# Substitutions in a minibinder against a molybdopterin synthase subunit

The target is the molybdopterin synthase sulfur carrier subunit from Pezizomycotina.

Target sequence: MSTFQIHYFASASTYTGRNTESLPAPLPLSSLFDTLEAKYPGIKEKVLSSCSISLGDEYVDLVSDGEKSGNEGLLIQGGDEVAIIPPVSSG

Starting binder sequence: SPAALAAKVTKKRRFIKVVKKIFKKDLNQAIAMMRGENPEEAEEEEVGEDEEISLEELEARVKQLSGAPYLEFKSNFDHIKVLEAELAALEAQQ

Predicted complex (target, then binder):
């Protein structure tokens, strides 16, 4: 079974209780947030609503509905690395 | 295989570069907000993808923060250090 590596930063690390983990691949990029919500209930609202996402060597924005064309149909492959980087709020 | 290892190194290097770019942008904004400056005017956006961002520079900037922001940026910085160490280990296998 192929896997990809996901890295949690800031509040994502606090919410999940870990810095990184392996998840089954392939996984459609469009399914990533629902997959995380299933594993960590509440994470979509508490963490993912305003985070930056990195997939491999690409910066992607999954928060904005239809704002960046080309994100549809992207597939996270085995051996890929993904970063979940919520903003660090000072207030 | 050597080709698979080289591809893995290249992908990881680029992944870390993107993560560091996001981190630096967020960090500079946090420092500007702490100082009461306009965070958008406190940084230059036209830093090319070829620019190397040193861990020493990032650490020095993290230390300008205090309180909860410091702890969160320090945590992110330490994670980036781990990624850099992993990359170095992969590069050593070439």
């Amino acid at each position: 079974m192929s896997t990809f590596q996901i890295h949690y930063f800031a509040s994502a690390s606090t919410y999940t209780g870990r810095n990184t983990e392996s998840l089954p691949a392939p996984l459609p990029l469009s399914s990533l947030f629902d997959t995380l919500e299933a594993k960590y209930p509440g994470i979509k609202e508490k963490v993912l609503s305003s985070c930056s996402i990195s997939l491999g060597d690409e910066y992607v924005d999954l928060v904005s509905d239809g704002e960046k064309s080309g994100n549809e149909g992207l597939l996270i492959q085995g051996g890929d690395e993904v970063a979940i980087i919520p903003p660090v709020s000072s207030g | 295989s050597p080709a698979a290892l080289a591809a893995k190194v290249t992908k990881k290097r680029r992944f870390i570069k993107v993560v560091k770019k996001i981190f630096k942008k967020d960090l500079n904004q946090a420092i500007a907000m702490m100082r009461g400056e306009n965070p958008e005017e406190a940084e230059e956006e036209e830093v090319g993808e070829d620019e190397e961002i040193s861990l020493e520079e990032l650490e020095a900037r993290v230390k300008q923060l205090s309180g909860a922001p410091y702890l969160e940026f320090k945590s992110n910085f330490d994670h980036i250090k781990v990624l850099e160490a992993e990359l170095a280990a992969l590069e050593a296998q070439q």

All structures and outcomes here come from computed predictions and comparisons between them, and none is measured.

1. Does Phe15His hurt the starting design's binding? Yes, it is predicted to. In binder helix 1, Phe15 lies against the target's His7, Gly56, Glu81, Val82 and Ala83. Histidine keeps all of these except His7, while binder Ile80 picks up target Phe9. A smaller, more polar ring probably fills this site less well. The starting design remains the parent, the best design so far, on which each variant is built.

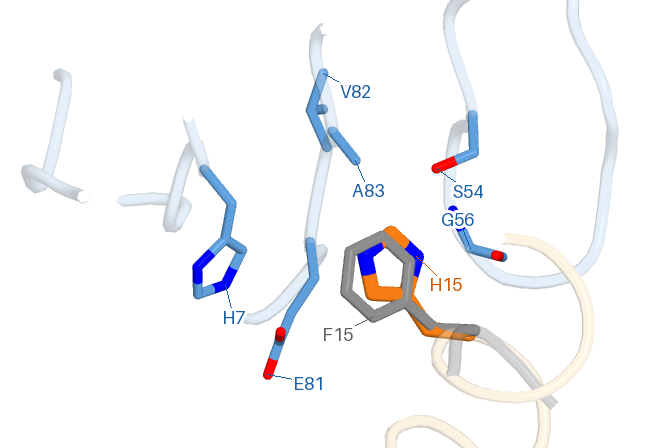
Phe15His, with the old side chain in gray, the new one in orange, and target residues including His7, Gly56 and Glu81 in blue. Dashes in these pictures mark polar contacts in a single prediction; the text goes by what most predictions agree on, which may be fewer bonds.

2. What's the verdict on Val19Ser? Unfavorable, with weaker predicted binding. Val19, also in binder helix 1, rests against the target's Phe9 and Ile85, whereas serine makes no lasting contact. A small hydroxyl side chain seems a poor way to cover these hydrophobic residues, and the parent keeps its valine.

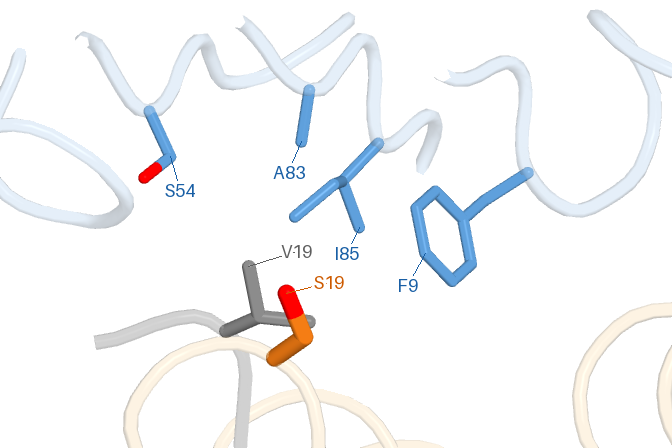
Val19Ser beside target Phe9, Ser54, Ala83 and Ile85.

3. What do Met33Ile and Asn76Leu do to affinity for the target? They lower it in the model, so neither is kept. Asn76, in binder helix 4, touches target Phe9 and Ala10 and hydrogen-bonds to the Ala10 backbone. Leucine's side chain cannot form that bond and retains only Phe9. Binder position 33 has no stable target contact before or after, which makes Asn76Leu the likelier cause, though it is not tested alone.

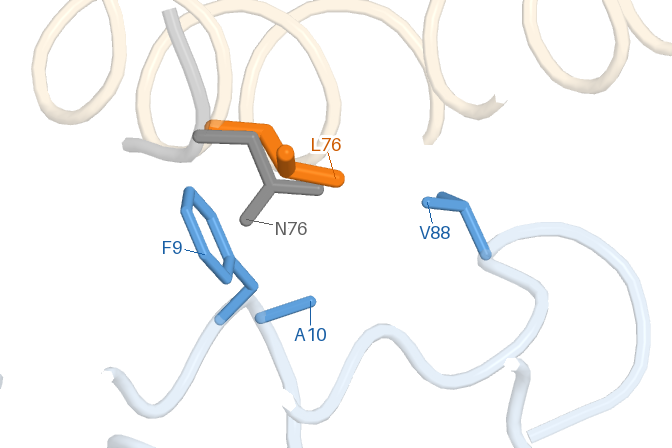
Asn76Leu with target Phe9, Ala10 and Val88.

4. Do Arg14Ser, Phe15Asn and Leu83Gly do anything to binding at all? Yes, they are predicted to weaken it. The binder loses the salt bridge from Arg14 to target Asp57 and the contact from Leu83 to target His7. Its Asn15 hydrogen-bonds to target Ser54 and the backbones of Gly56 and Glu81, but gives up His7, Val82 and Ala83. The new polar bonds apparently cannot repay the combined losses, and the parent stands.

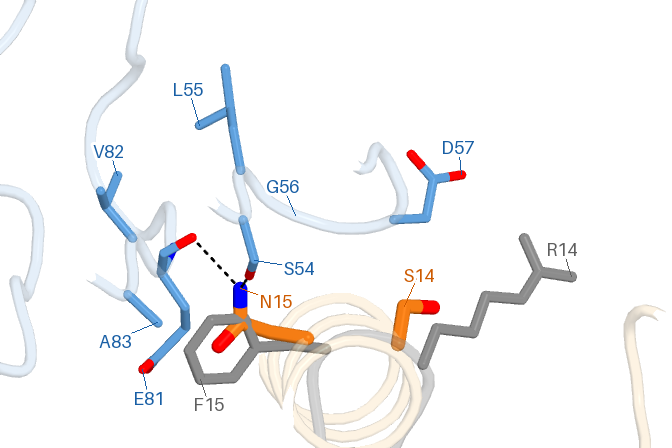
Phe15Asn and Arg14Ser among target residues including Ser54, Gly56, Asp57 and Glu81.

5. In the model, do Val18Met and Pro69Tyr tighten or loosen the complex? They tighten it, and this variant becomes the parent. Binder Met18 touches target Asp57, as valine does. In helix 4, Pro69 only grazes target Val88, while tyrosine lies against Val88 and Ser90 and hydrogen-bonds to the Ser90 backbone. A better hold on the target's C-terminal tail may help, as may methionine's longer reach, but their shares cannot be separated.

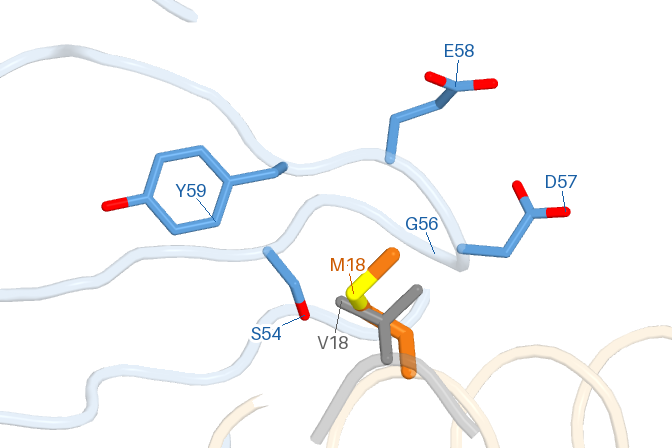
Val18Met near target Ser54, Gly56, Asp57, Glu58 and Tyr59.

6. Before Lys12Ile and Arg14Val go on an order sheet, do they hurt binding? Yes, predicted binding suffers, and both are dropped. The binder's Lys12 and Arg14 form salt bridges with target Glu81 and Asp57, respectively. Their replacements still touch those acidic residues but offer no positive charge, which suggests that charge pairing matters along this stretch of helix 1.

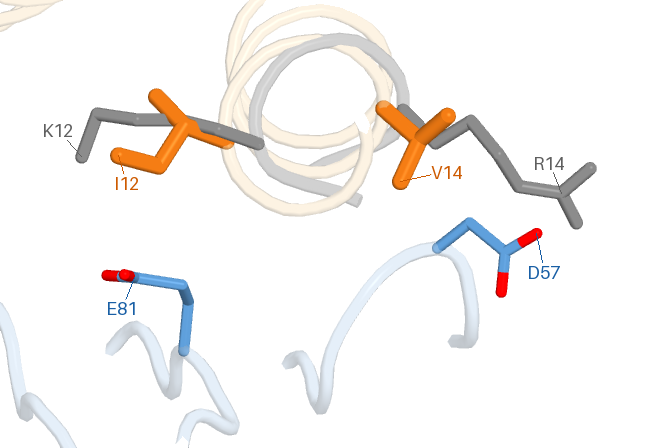
Arg14Val and Lys12Ile with target Asp57 and Glu81.

7. Do Val19Leu, Asp26Pro and Leu83Phe hurt binding? Yes, the predicted loss is large, and the parent is unchanged. Binder Leu19 keeps the contact with target Phe9, and Phe83 reaches Phe9 as well as His7. However, binder His79 trades its hydrogen bond to target His7 for one to Asn19, and binder Phe15 loses target Gly56 and Val82. The ring at 83 may crowd its neighbors and proline may strain helix 1, but no substitution is isolated.

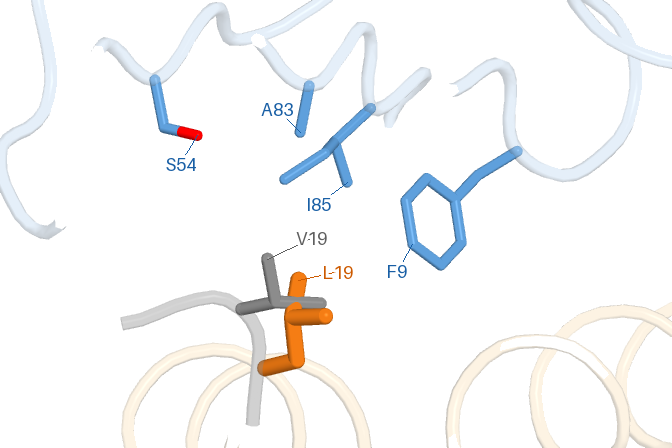
Val19Leu beside target Phe9, Ser54, Ala83 and Ile85.

8. What's the verdict on Tyr69Leu with Phe73Tyr? Neutral, with predicted binding about the same. Binder Leu69 loses tyrosine's hold on target Ser90 and only brushes Val88. Meanwhile, binder Tyr73 and Asp26 gain hydrogen bonds to the target backbone at Ser89 and Val88, respectively. Losses and gains along the tail may cancel, and the pair is not carried forward.

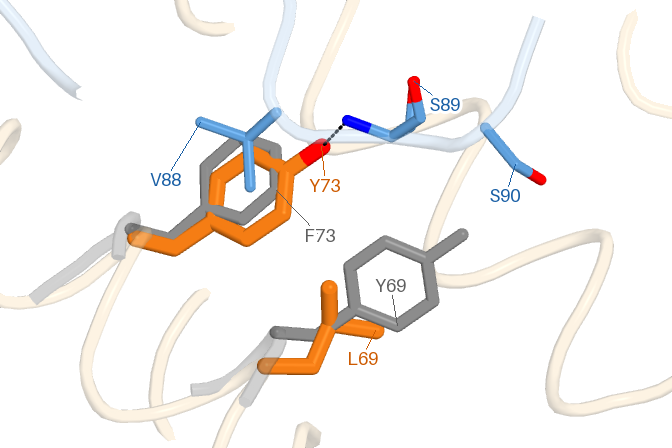
Tyr69Leu and Phe73Tyr alongside target Val88, Ser89 and Ser90.

9. What does Phe73Ala do to affinity? It raises the computed affinity, giving a new parent. Phenylalanine presses against target Val88, which alanine hardly reaches. Elsewhere, binder Asp26 gains contact with target Val88, binder Val19 regains target Ile85, and binder Glu72 moves from target Val88 to Ala10, although binder Leu83 eases away from target His7. Removing the bulky ring plausibly lets the target's tail settle closer to helix 1.

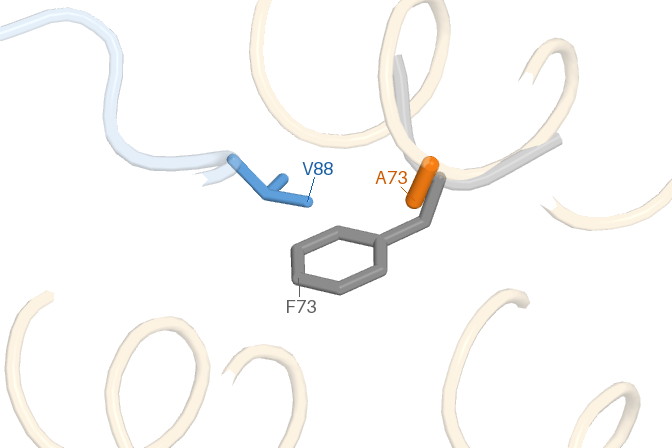
Phe73Ala next to target Val88.

10. Do Ile22Trp and Phe23Val affect binding at all? Yes, they weaken it in the model and are set aside. Binder Ile22 touches target Tyr59 and Ile85. Tryptophan gives up Tyr59 but adds Phe9 and Pro86, with a hydrogen bond to the Pro86 backbone. Binder Val23 loses phenylalanine's contact with target Val88, and binder Val19 and Tyr69 also lose packing. Either the large indole or the shortened neighbor could be spoiling the fit.

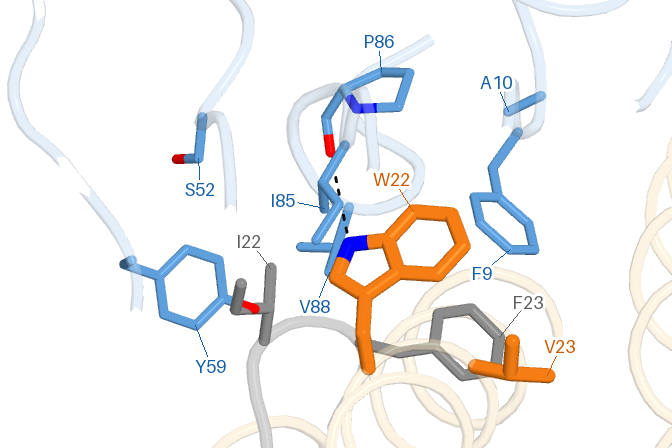
Ile22Trp and Phe23Val among target residues including Phe9, Tyr59, Ile85, Pro86 and Val88.

11. Do Leu65Tyr and Asn76Glu tighten or loosen the modelled complex? They loosen it, so the parent stays. Binder position 65, in a loop, loses a faint contact with target Val88. Glu76 preserves asparagine's contacts, including the bond to the target's Ala10 backbone, so the direct contacts explain little. Binder Asp26 and Glu72 no longer rest on target Val88 and Ala10, respectively, hinting at a shift that either substitution could cause.

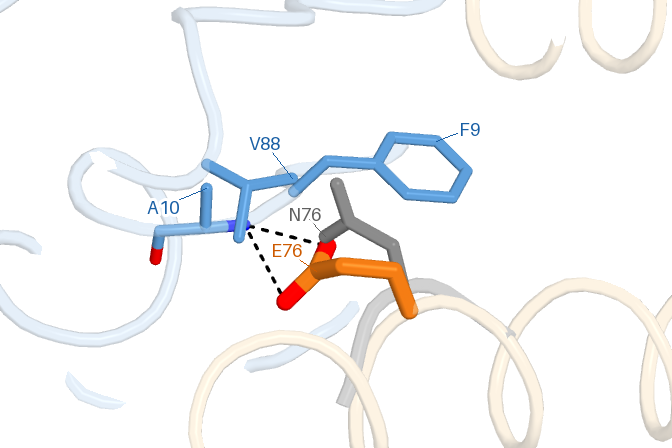
Asn76Glu with target Phe9, Ala10 and Val88.

12. Before anyone orders Met18Pro with Asp26Asn, does the pair hurt binding? Yes, binding is expected to suffer, and neither is kept. Binder Met18 lies against target Asp57 and Tyr59, while proline only skims Ser54 and Gly56. At binder position 26, asparagine bonds to the backbone of target Pro86 in place of Val88. Proline is a natural suspect, because it removes packing and lacks the backbone NH that helps hold a helix together.

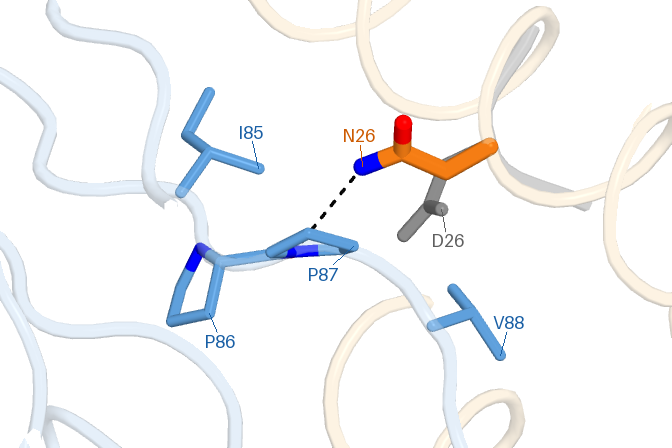
Asp26Asn beside target Ile85, Pro86, Pro87 and Val88.

13. What do Lys17Arg, Tyr69Pro and Glu72Leu do to affinity? They raise predicted affinity, and all three pass into the parent. Binder Leu72 touches both Ala10 and Val88 of the target, where glutamate reaches only Ala10. The restored Pro69 keeps target Ser89 but loses Val88, and binder position 17 makes no lasting contact either way. A nonpolar side chain between two nonpolar target residues is a plausible source of the gain, though this variant cannot prove it.

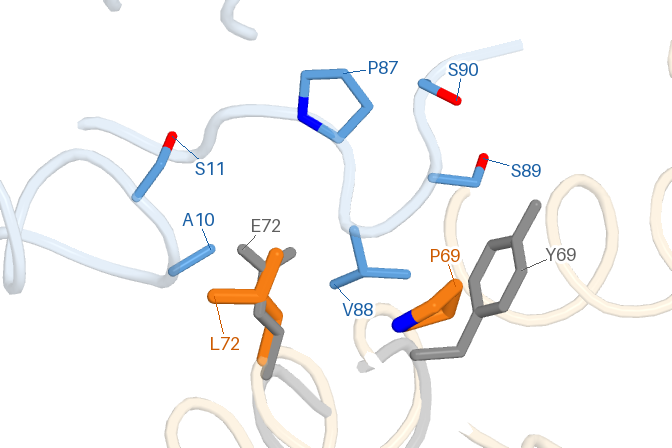
Glu72Leu and Tyr69Pro with target residues including Ala10, Val88 and Ser89.

14. Does Asp26Asn alone do anything to binding? Not really, the prediction is neutral, and the parent keeps aspartate. Binder Asp26 touches target Pro87 and Val88 and bonds to the Val88 backbone. Asparagine bonds to the Pro86 backbone instead, while binder Ala30 and Ala73 gain contacts with the tail. This tolerance points to Met18Pro as the main liability in variant 12, although the parents differ.

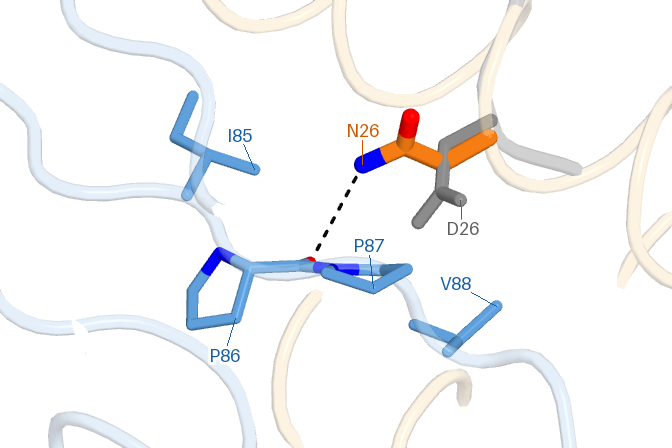
Asp26Asn and the target segment from Ile85 to Val88.

15. Do Asn76Tyr and Ile80Leu tighten or loosen the complex? They loosen it in the model and are not retained. Binder Tyr76 reaches target Phe9 and Ile85 but abandons Ala10 and its backbone hydrogen bond. Either residue at binder position 80 only grazes target Phe9. As in variant 3, extra hydrophobic bulk at 76 appears to be a poor trade for a compact polar group.

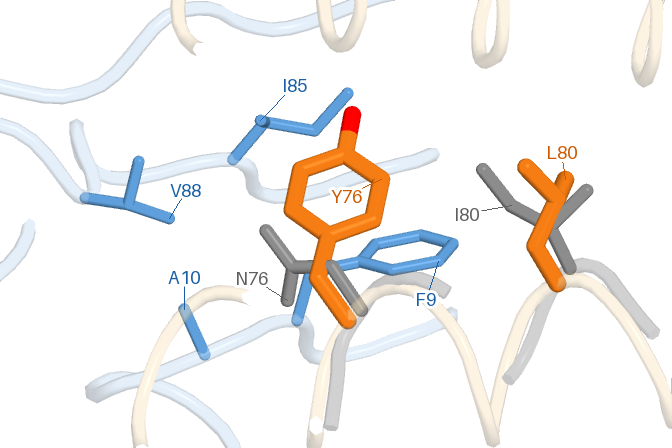
Asn76Tyr and Ile80Leu near target Phe9, Ala10, Ile85 and Val88.

16. Does Leu83His hurt binding? Yes, predicted binding is far weaker, so leucine stays. Binder Leu83 sits lightly by target His7 and Phe9, whereas histidine presses against His7. Binder His79 then loses its hydrogen bond to target His7, and binder Phe15 loses target Gly56 and Val82. The same losses accompany Phe83 in variant 7, suggesting that a ring here disrupts more valuable interactions nearby.

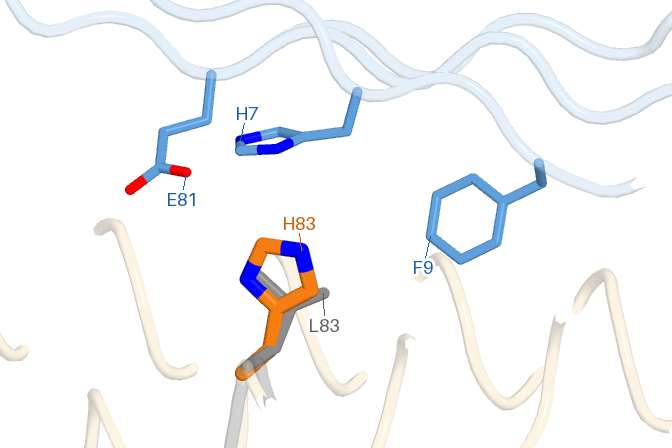
Leu83His with target His7, Phe9 and Glu81.

17. What's the verdict on Asn76Asp? Neutral, with essentially unchanged predicted binding, and the parent keeps asparagine. Binder Asp76 preserves the contacts with target Phe9 and Ala10 and the bond to the Ala10 backbone. Glutamate does too in variant 11, which fares worse, so a short side chain may matter here, although Leu65Tyr clouds that comparison.

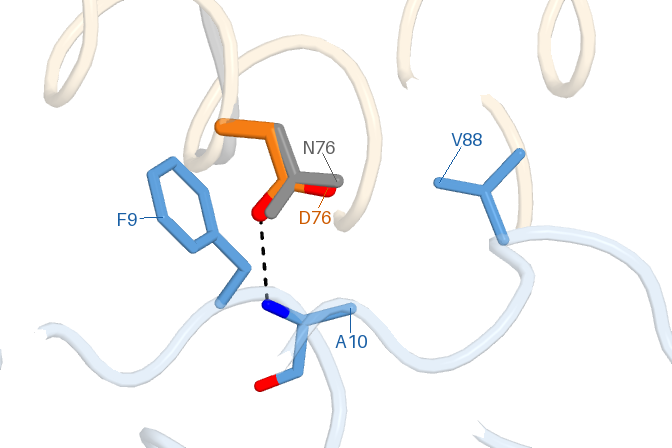
Asn76Asp beside target Phe9, Ala10 and Val88.

18. What does Leu72Val do to affinity? It lowers the computed affinity and is not adopted. Valine still touches target Ala10 and Val88, so its own contacts do not explain the drop. Elsewhere, binder Ala73 and Ile80 gain contacts, but binder Lys12 and Val19 lose their packing against target Glu81 and Ile85. The shorter, beta-branched side chain may change how the helices sit, and it is also less suited to a helix than leucine.

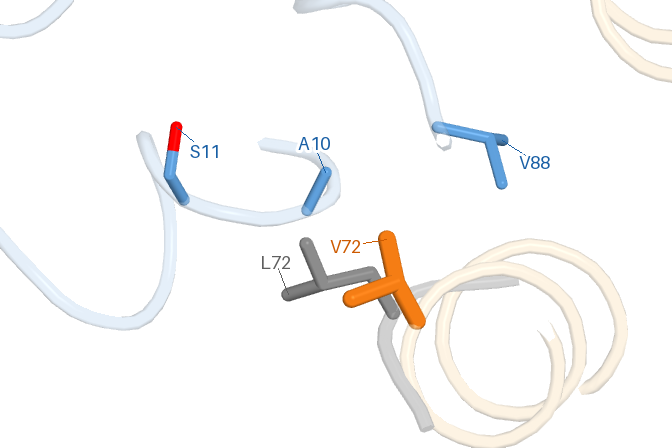
Leu72Val with target Ala10, Ser11 and Val88.

The best design overall is variant 13, which is predicted to bind far better than the start and has a confidently modelled interface. It carries Lys17Arg, Val18Met, Glu72Leu and Phe73Ala, with position 69 back at its original proline.

Final binder sequence: SPAALAAKVTKKRRFIRMVKKIFKKDLNQAIAMMRGENPEEAEEEEVGEDEEISLEELEARVKQLSGAPYLLAKSNFDHIKVLEAELAALEAQQ

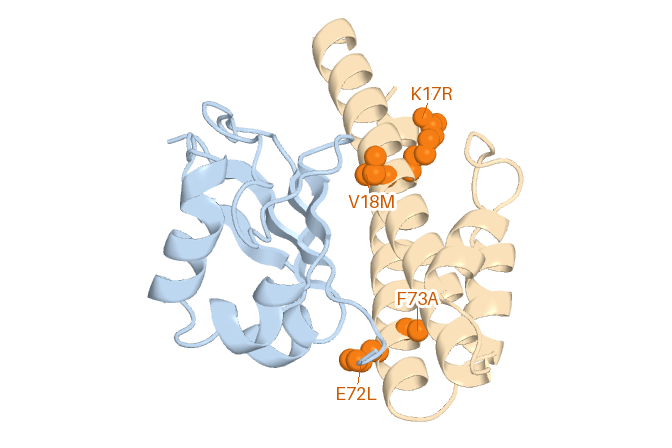
The whole final complex, with the target in pale blue, the binder in pale orange and the side chains that differ from the start as orange spheres.

So what does this target want from a binder? In helix 1, the predictions favor a hydrophobic face: Phe15 against the target's His7, Gly56 and Glu81 to Ala83, Val19 against target Phe9 and Ile85, and, on less direct evidence, Met18 and Ile22 by target Tyr59. They also favor positive side chains at binder positions 12 and 14, tested together, near the target's Glu81 and Asp57. At binder position 26, either aspartate or asparagine can bond to the backbone of the target's tail.

In helix 4, the predictions favor leucine at 72 to span target Ala10 and Val88, a small residue such as alanine at 73, and asparagine or aspartate at 76 to bond to the target's Ala10 backbone. Binder His79 is never substituted, but its hydrogen bond to target His7 is missing in both of the largest setbacks.

The predictions argue most strongly against a ring at binder position 83. They also disfavor polar replacements at 15 and 19, valine at 72 and, judging from combined substitutions, longer or bulkier residues at 76 and proline within helix 1. Added contacts are no guarantee of better predicted binding, especially when existing ones are lost.